# Minibinder variants against a Nocardiaceae cold shock domain-containing protein

The target was a cold shock domain-containing protein from Nocardiaceae.

Target sequence: MTVGVVRSWYGEEGWGVIDSAETPGGCWVHFSHLWAGAMPKAAPGQSLAVRTSGTRQLRVGETVDFDWEAVTQDGFAFRATDVRPDGEPPRWEIVESTGGYASFVDINFDESQ

Starting binder sequence: SNYPFPEEFQEELKEEIKEEFKKDPIVPVVLVDKNGEVIIVVLDLKEETAVITISGGVSDELIDLAELVVELFEKIIREARQ

The predicted pose of the binder on its target:
């Protein structure tokens, strides 16, 4: 993987540009190539409920590890194939677990708003 | 590039989910593997939230399909924003 810095991110469209010494002129990146982390697996006899919210984003000035290919995309000579933000929060939040003594602390008793 | 699902299948699935969102902002997607193990993905377009219920013993292929459903949901969210 190459180390780069996010130059730009267009959150509504879900794309941006990464700068690195190995990708002169910039590397195009689509949100679908942002690493989301592995979805948690339930152990035998367990059930999990996991939550994800919003859309995958990069932040301008963020350092990332990424793989790329030399393919022209939208005027950029390089396209990212896998991007891993440094220090990004986990995408998958475990909100319920059974059979594993997961907390039944009833964080929200009232689901009505 | 590394997804196990044909692009035509992905587009058909995305369009099917979009059609369901026309009826209700909350769409449950039930995924079942060959052994009868289940993943339930509840998509909430208003809150832009997905909740995935996973039983132990589900196949890796079913997990991959659940991840695809969430990715397609992300595309739908972006399209709805303009």
């Amino acid at each position: 993987m190459t180390v780069g810095v996010v130059r730009s991110w267009y959150g509504e469209e879900g794309w941006g540009v990464i700068d690195s010494a190995e990708t002169p002129g910039g590397c195009w990146v689509h949100f679908s190539h942002l690493w989301a982390g592995a979805m948690p697996k339930a152990a035998p006899g367990q059930s999990l409920a996991v939550r994800t919210s919003g859309t995958r984003q990069l932040r301008v000035g963020e350092t990332v590890d990424f793989d790329w290919e030399a393919v022209t995309q939208d005027g950029f000579a390089f396209r990212a194939t896998d991007v891993r933000p440094d220090g990004e929060p986990p995408r998958w939040e475990i909100v319920e677990s059974t059979g594993g003594y997961a907390s039944f602390v009833d964080i929200n008793f009232d689901e009505s708003q | 590039s590394n997804y196990p699902f044909p692009e035509e299948f992905q587009e058909e699935l995305k369009e099917e989910i979009k059609e369901e969102f026309k009826k209700d902002p909350i769409v449950p997607v039930v995924l079942v593997d060959k052994n009868g193990e289940v993943i339930i993905v509840v998509l909430d377009l208003k809150e832009e939230t997905a909740v995935i219920t996973i039983s132990g013993g589900v196949s890796d292929e079913l997990i991959d399909l659940a991840e695809l459903v969430v990715e397609l949901f992300e595309k739908i969210i972006r399209e709805a924003r303009q």

All structures were computer models of the target and binder together, and all binding outcomes were predicted from them rather than measured.

## Strand 3 and the middle of helix 2

The starting design served as the first lead. Ile52→Tyr, in the binder's third strand, was predicted to weaken binding. Ile52 had paired its backbone with target Val50 and rested its side chain against target Met39, Val50 and Trp92. The mutant could not be placed reliably on the target, so its contacts were unknown. A large ring with a polar tip may have fitted this hydrophobic patch less well than isoleucine, which was kept.

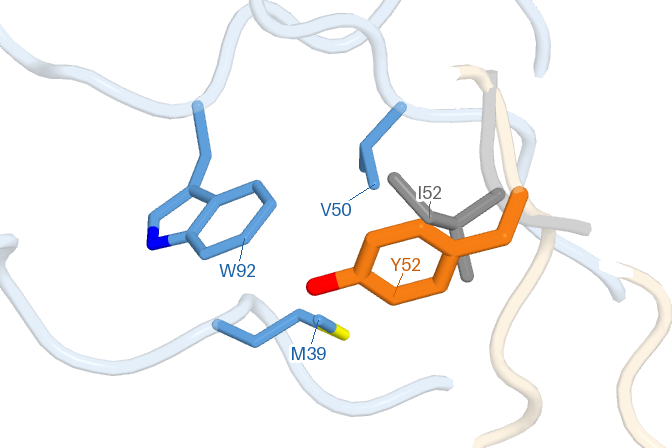
Ile52→Tyr overlaid on the lead's pose, with the old side chain in gray, the new one in orange, and target Met39, Val50 and Trp92 in blue. Dashes in these pictures mark polar contacts in a single prediction; a bond that most other predictions lack is treated as absent in the text.

The next mutant combined Gly57→Phe, in the loop after strand 3, with Glu74→Tyr in helix 2, and it ranked far lower than the current lead. Gly57 had only grazed target Ala42. Glu74 had lain against target Phe31, Thr55 and Arg56, holding Arg56 through both a salt bridge and a hydrogen bond to its backbone. The mutant gave no dependable complex and was dropped. Loss of the carboxylate was a plausible cause, although the pair did not separate the two replacements.

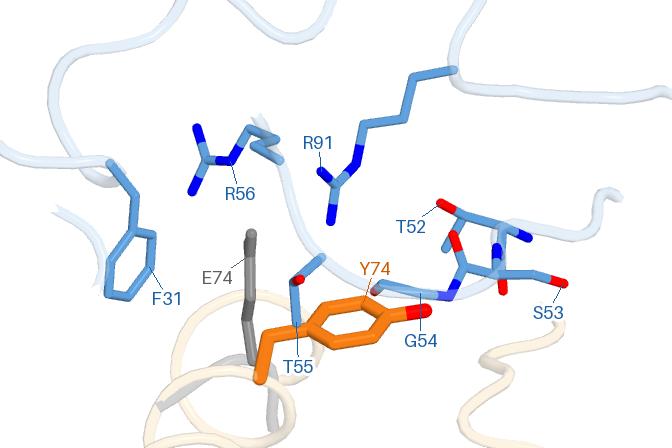
Glu74→Tyr overlaid on the lead's pose, near target Phe31, Thr55, Arg56 and Arg91.

With Glu74→Arg alone, computed binding went down sharply. The replacement reversed the charge that had complemented target Arg56, and the model settled on no clear binding mode. Repulsion between the arginines probably added to the loss of the salt bridge. The lead stayed as it was.

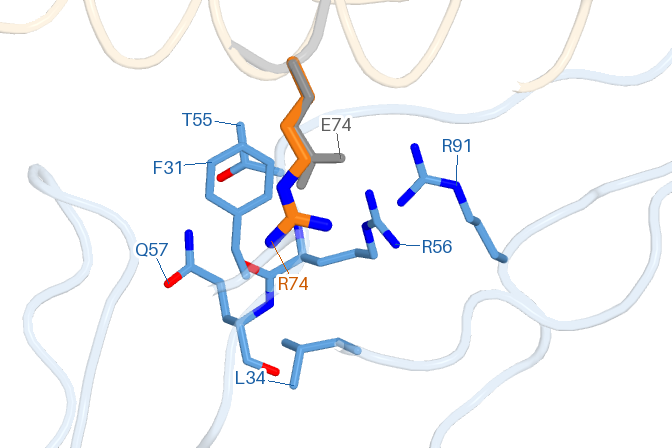
Glu74→Arg overlaid on the lead's pose, among target residues including Phe31, Arg56 and Arg91.

Glu71→His, about a turn earlier in helix 2, made a poorer predicted binder and was set aside. Glu71 had made only marginal contact with target Ser32 and Arg56, and the mutant's placement was uncertain, so the contacts explained little. A negative charge near target Arg56 may have been useful even without close pairing.

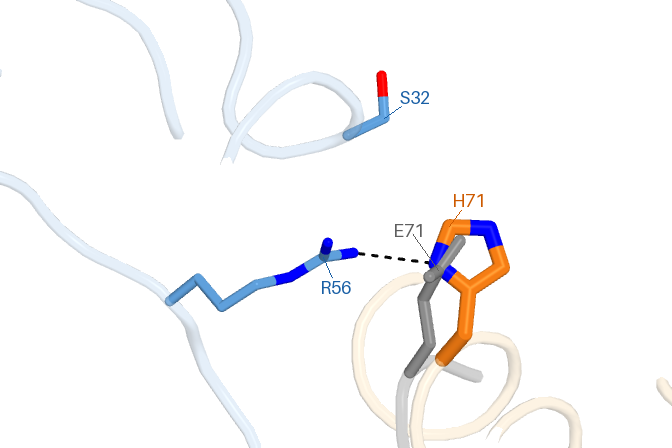
Glu71→His beside target Ser32 and Arg56.

Glu47→Phe, in the loop before strand 3, and Ala50→Pro, within that strand, were together predicted to be harmful. Glu47 had no consistent partner on the target, whereas Ala50 had hydrogen-bonded to target Thr52, backbone to backbone. Proline lacks an amide hydrogen and restricts the backbone, so it could have disrupted this strand pairing. With no reliable model of the complex and neither replacement tested alone, the cause stayed open. Neither was carried forward.

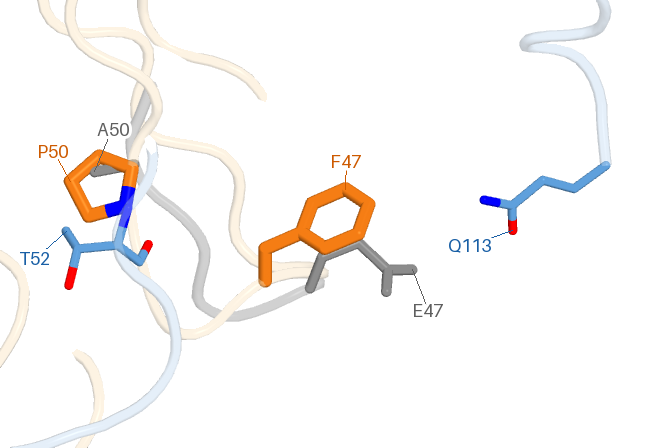
Glu47→Phe and Ala50→Pro overlaid on the lead's pose, with target Thr52 and Gln113.

The Glu74→Asp mutant ranked lower than the current lead. Aspartate kept the negative charge on a side chain one methylene shorter. No trustworthy arrangement of the two chains emerged, but the result suggested that the acid needed glutamate's reach to engage the side chain and backbone of target Arg56 well. Glu74 remained.

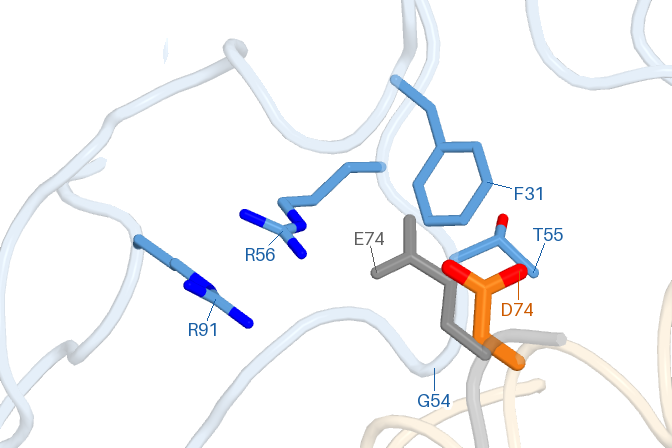
Glu74→Asp with target Phe31, Gly54, Thr55, Arg56 and Arg91.

At the same position, Glu74→Met was predicted to weaken binding greatly. Methionine offered a long, flexible chain that might have covered target Phe31 and Thr55, but no carboxylate for target Arg56. Its complex was too uncertain to interpret, and the lead was unchanged. Taken with the aspartate mutant, this implied that the site called for both charge and length.

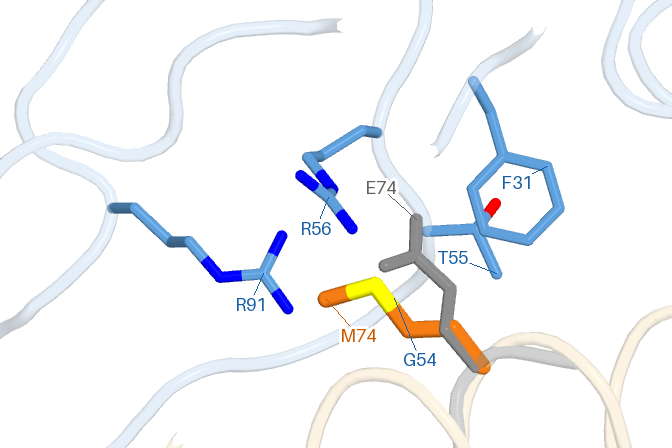
Glu74→Met overlaid on the lead's pose, near target Phe31, Thr55, Arg56 and Arg91.

## The C-terminal parts of strand 3 and helix 2

Thr53→Asn, in strand 3, left computed binding about level. Threonine and asparagine alike only brushed target Leu48 and Ala49. Exchanging one small polar side chain for another apparently mattered little beside these nonpolar residues, and the replacement was not taken up.

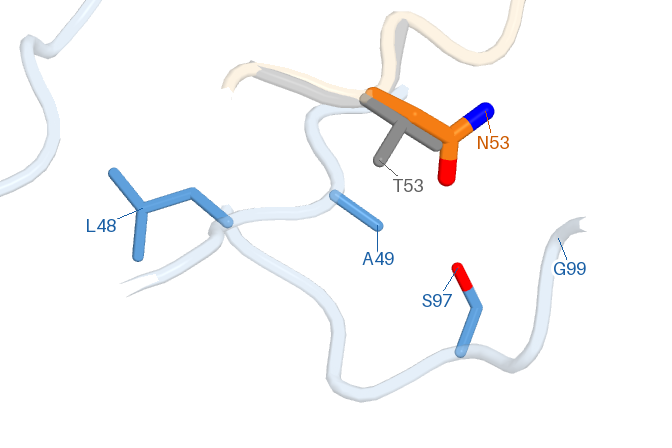
Thr53→Asn near target Leu48 and Ala49, with the earlier binder overlaid on the mutant's pose.

Arg78→Ile, near the end of helix 2, was predicted to strengthen binding greatly. Arginine had hydrogen-bonded to the backbones of target Gly11 and Arg56 and leaned on target Gly14, Phe31 and Thr55. Isoleucine gave up those hydrogen bonds and sat against target Glu13, Phe31 and Thr55. Elsewhere, binder Gln82 gained a hydrogen bond to the backbone of target Glu12, while binder Ile52 lost contact with target Met39.

A branched hydrophobic residue may have covered the Phe31 ring without the cost of ordering and partly burying a long, charged chain. The lost hydrogen bonds may also have been worth little, since water can satisfy the same groups. This mutant became the current lead.

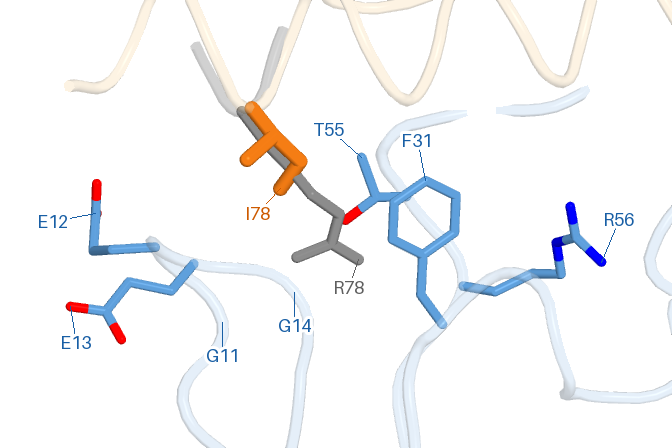
Arg78→Ile among target residues including Gly11, Glu13, Phe31, Thr55 and Arg56.

On that background, Ile54→Leu in strand 3 was predicted to be harmless, with no real gain. The backbone hydrogen bond to target Leu48 persisted, while the side chain's contact moved from target Met39 to Leu48. Binder Ile52 shifted its packing from target Val50 to Met39, and binder Glu67 came against target Trp92. The hydrophobic contacts seemed to have been redistributed evenly, and Ile54 stayed.

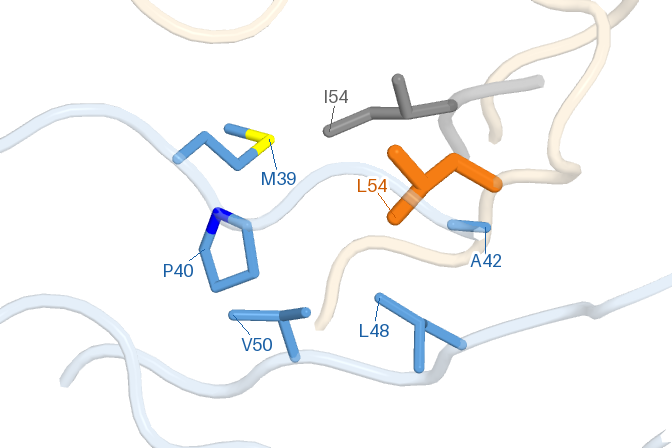
Ile54→Leu with target Met39, Pro40, Ala42, Leu48 and Val50.

One position along, Ser55→Asn ranked about the same as the current lead. Serine had scarcely reached target Ala42, Gln46 and Ser47, whereas asparagine hydrogen-bonded to Ser47. Binder Ile52 and Glu67 shifted their contacts as in the preceding mutant. The new hydrogen bond perhaps did little more than replace one to water, and the lead was left unchanged.

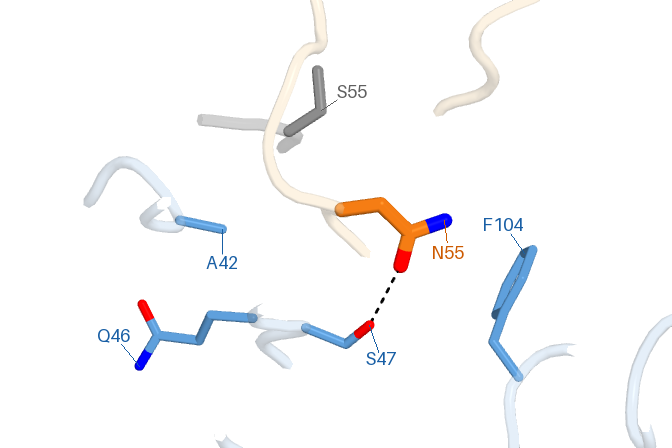
Ser55→Asn with target Ala42, Gln46, Ser47 and Phe104.

## The face of helix 2, and strand 2

Glu74→Asp was tried again, now alongside Ile78, and gave a far poorer predicted binder. In the current lead, Glu74 formed salt bridges with target Arg56 and Arg91. Aspartate retained these, the hydrogen bond to the Arg56 backbone, and contact with target Phe31 and Thr55. However, it no longer nestled against Arg56, and binder Ile52 lost its packing against target Val50. These modest changes did not fully explain so large a drop. The shorter acid may have reached the same partners only with strained geometry. Glu74 was kept.

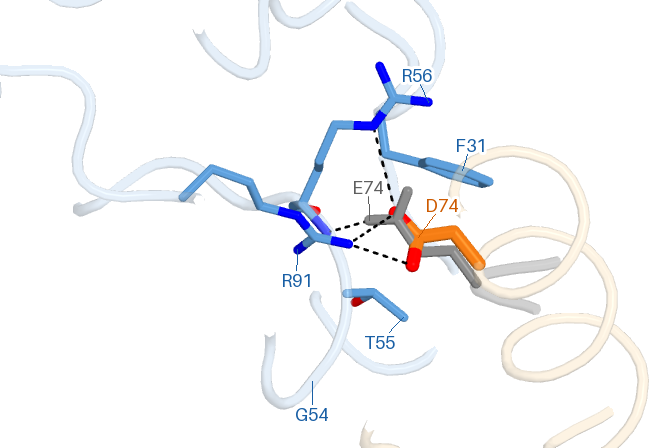
Glu74→Asp amid target Phe31, Gly54, Thr55, Arg56 and Arg91.

With Ile40→Tyr, in the binder's second strand, computed binding hardly moved. Isoleucine had made a glancing contact with target Tyr101, and the new tyrosine found no lasting partner. The position appeared peripheral to the interface, and the replacement was not retained.

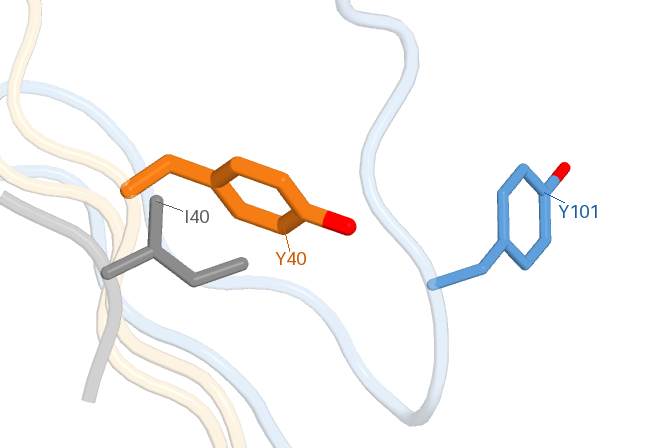
Ile40→Tyr with target Tyr101.

Back in helix 2, Ile77→His was predicted to be harmful. Isoleucine had rested against target Thr55. Histidine hydrogen-bonded to that threonine instead and lay against target Gly54. The polar interaction apparently failed to make up for the lost nonpolar contact and the cost of stripping water from the imidazole ring. Ile77 remained in the lead.

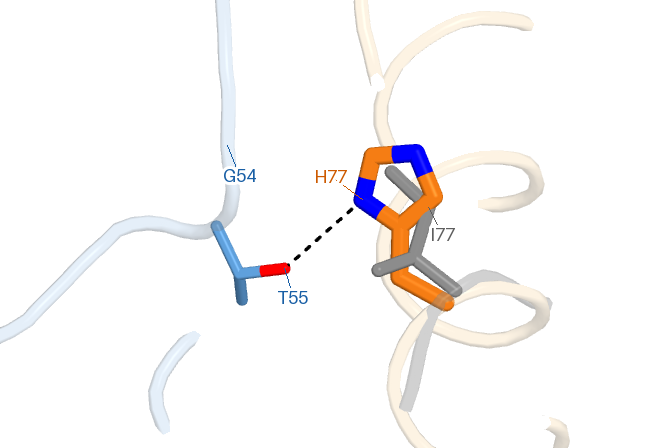
Ile77→His beside target Gly54 and Thr55, with the earlier binder overlaid on the mutant's pose.

With Lys75→Tyr, in the same helix, computed binding went up. In the current lead, lysine had only skimmed target Phe31. Tyrosine lay against target His30 and Phe31 and hydrogen-bonded to target Ser32. Its broad ring and hydroxyl probably suited this stretch of aromatic and polar residues better than a flexible, charged chain. The mutant, carrying Tyr75 and Ile78, became the current lead.

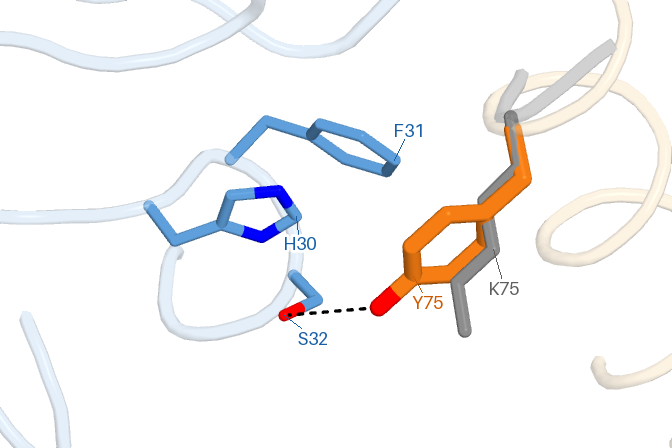
Lys75→Tyr with target His30, Phe31 and Ser32.

Ile78→Ala ranked lower than this lead. Where isoleucine had covered target Glu13, Phe31 and Thr55, alanine came only just within reach of target Glu12 and Phe31. Binder Ile77 picked up a contact with target Gly54, which evidently did not compensate. The result suggested that isoleucine contributed through its own nonpolar bulk, beyond simply removing the original arginine, and it was kept.

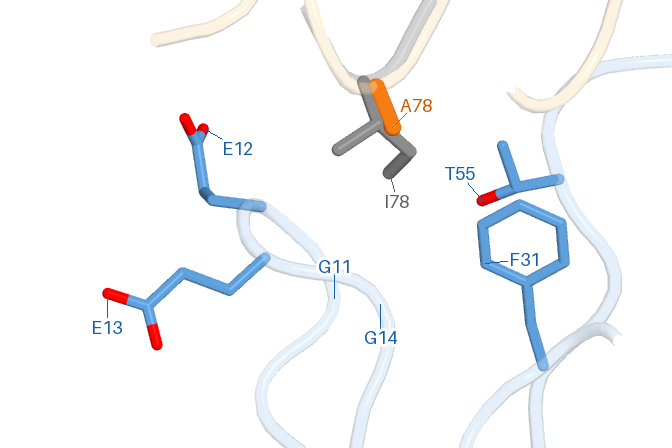
Ile78→Ala near target Glu12, Glu13, Phe31 and Thr55.

## The strand and helix around target Met39

Ile54→Gly, in strand 3, was predicted to weaken binding severely. Ile54 had touched target Met39 with its side chain and paired with target Leu48 through its backbone. The mutant had no well-defined position on the target and was discarded. Because leucine had been tolerated here, the likely requirement was a sizeable hydrophobic residue. Glycine removed that surface and may also have loosened the strand.

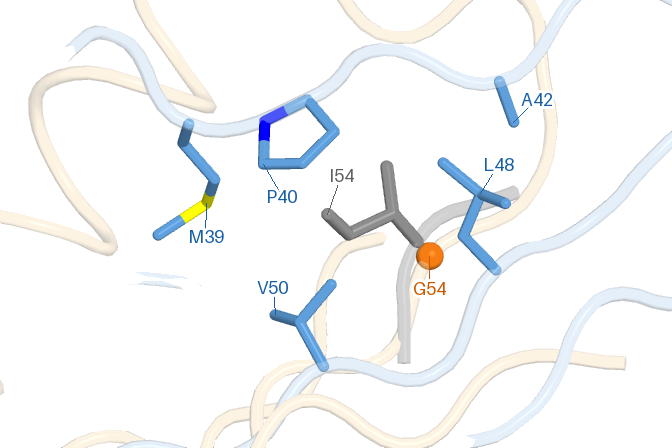
Ile54→Gly overlaid on the lead's pose, near target Met39, Leu48 and Val50.

Ala66→Gln and Glu74→Lys, both in helix 2, together ranked far lower than the current lead. Ala66 had sat against target Met39, and Glu74 had bridged target Arg56 and Arg91. The model was too uncertain to show new contacts. Lysine may have been repelled by the arginines, in keeping with the other replacements at position 74, but glutamine could also have crowded Met39. Their shares could not be separated, and neither was kept.

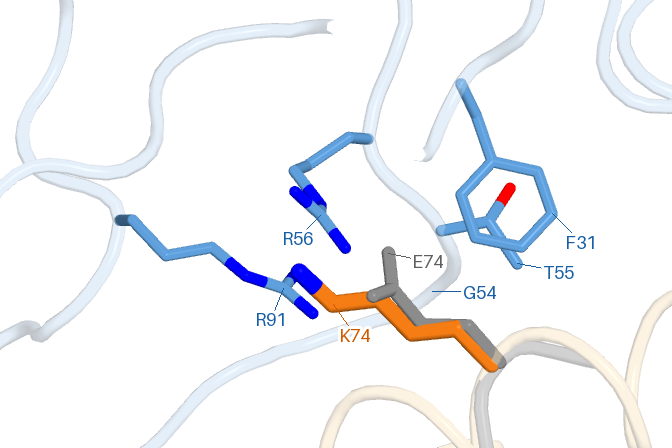
Glu74→Lys overlaid on the lead's pose, near target Phe31, Thr55, Arg56 and Arg91.

Thr53→Phe and Ser55→Asn, both in strand 3, together made a better predicted binder. The original residues had been only loosely in touch with the target. Phe53 now lay against target Ala49, and Asn55 hydrogen-bonded to target Ser47. Asn55 alone had made little difference on an earlier lead, which hinted that the phenyl ring added useful nonpolar contact. Phe53 was never tested alone, however, so the gain could be assigned only to the pair. Both were carried forward.

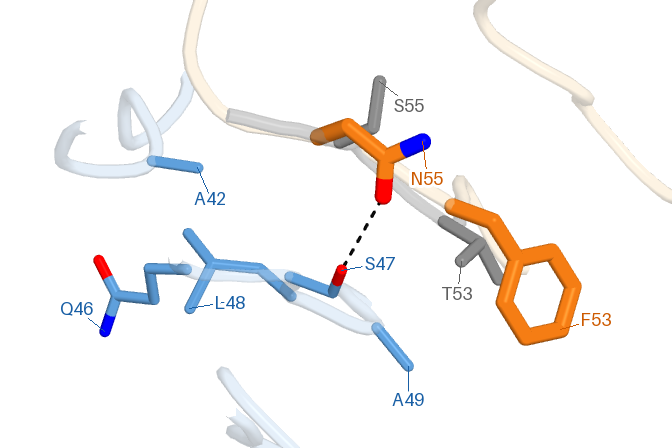
Thr53→Phe and Ser55→Asn with target Ala42, Gln46, Ser47, Leu48 and Ala49.

## The whole interface

The best design overall carried Thr53→Phe, Ser55→Asn, Lys75→Tyr and Arg78→Ile, and it ranked far higher than the starting design.

Final binder sequence: SNYPFPEEFQEELKEEIKEEFKKDPIVPVVLVDKNGEVIIVVLDLKEETAVIFINGGVSDELIDLAELVVELFEYIIIEARQ

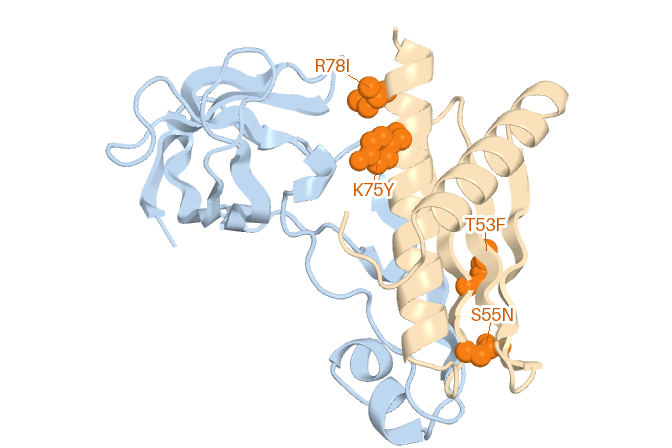
The final complex, with the target in pale blue, the binder in pale orange, and the side chains that differ from the start as orange spheres.

The predictions favored a binder that held this target with both a strand and a helix. Binder Glu48, Ala50, Ile52, Ile54 and Gly56 paired their backbones with target Gly54, Thr52, Val50, Leu48 and Gln46, respectively. Aliphatic side chains suited the positions facing target Met39: isoleucine at 52, and isoleucine or leucine at 54. On the strand's other face, binder Phe53 and Asn55 were favored together.

On the helix, the clearest preference was for glutamate at 74, whose charge and reach appeared to match target Arg56 and Arg91. Every mutant that replaced it ranked lower, even with aspartate. Around it, the predictions favored glutamate at 71, which formed a salt bridge with target Arg56 in the final model, tyrosine at 75 against target His30 and Phe31, and isoleucines at 77 and 78 over the surface formed by target Thr55 and Phe31. Binder Asp60, Glu67 and Val70 also met target Lys41, Met39 and Trp92, respectively, but were never varied.

The predictions argued against shortening, neutralizing or reversing the acid at binder position 74, and against tyrosine at 52, glycine at 54, histidine at 71 or 77, and arginine or alanine at 78. Proline in the pairing strand was suspect, though tested only in combination. An added side-chain hydrogen bond was no assurance of a gain. The favored designs kept the strand pairing and Glu74 intact while placing well-fitting nonpolar surface beside them.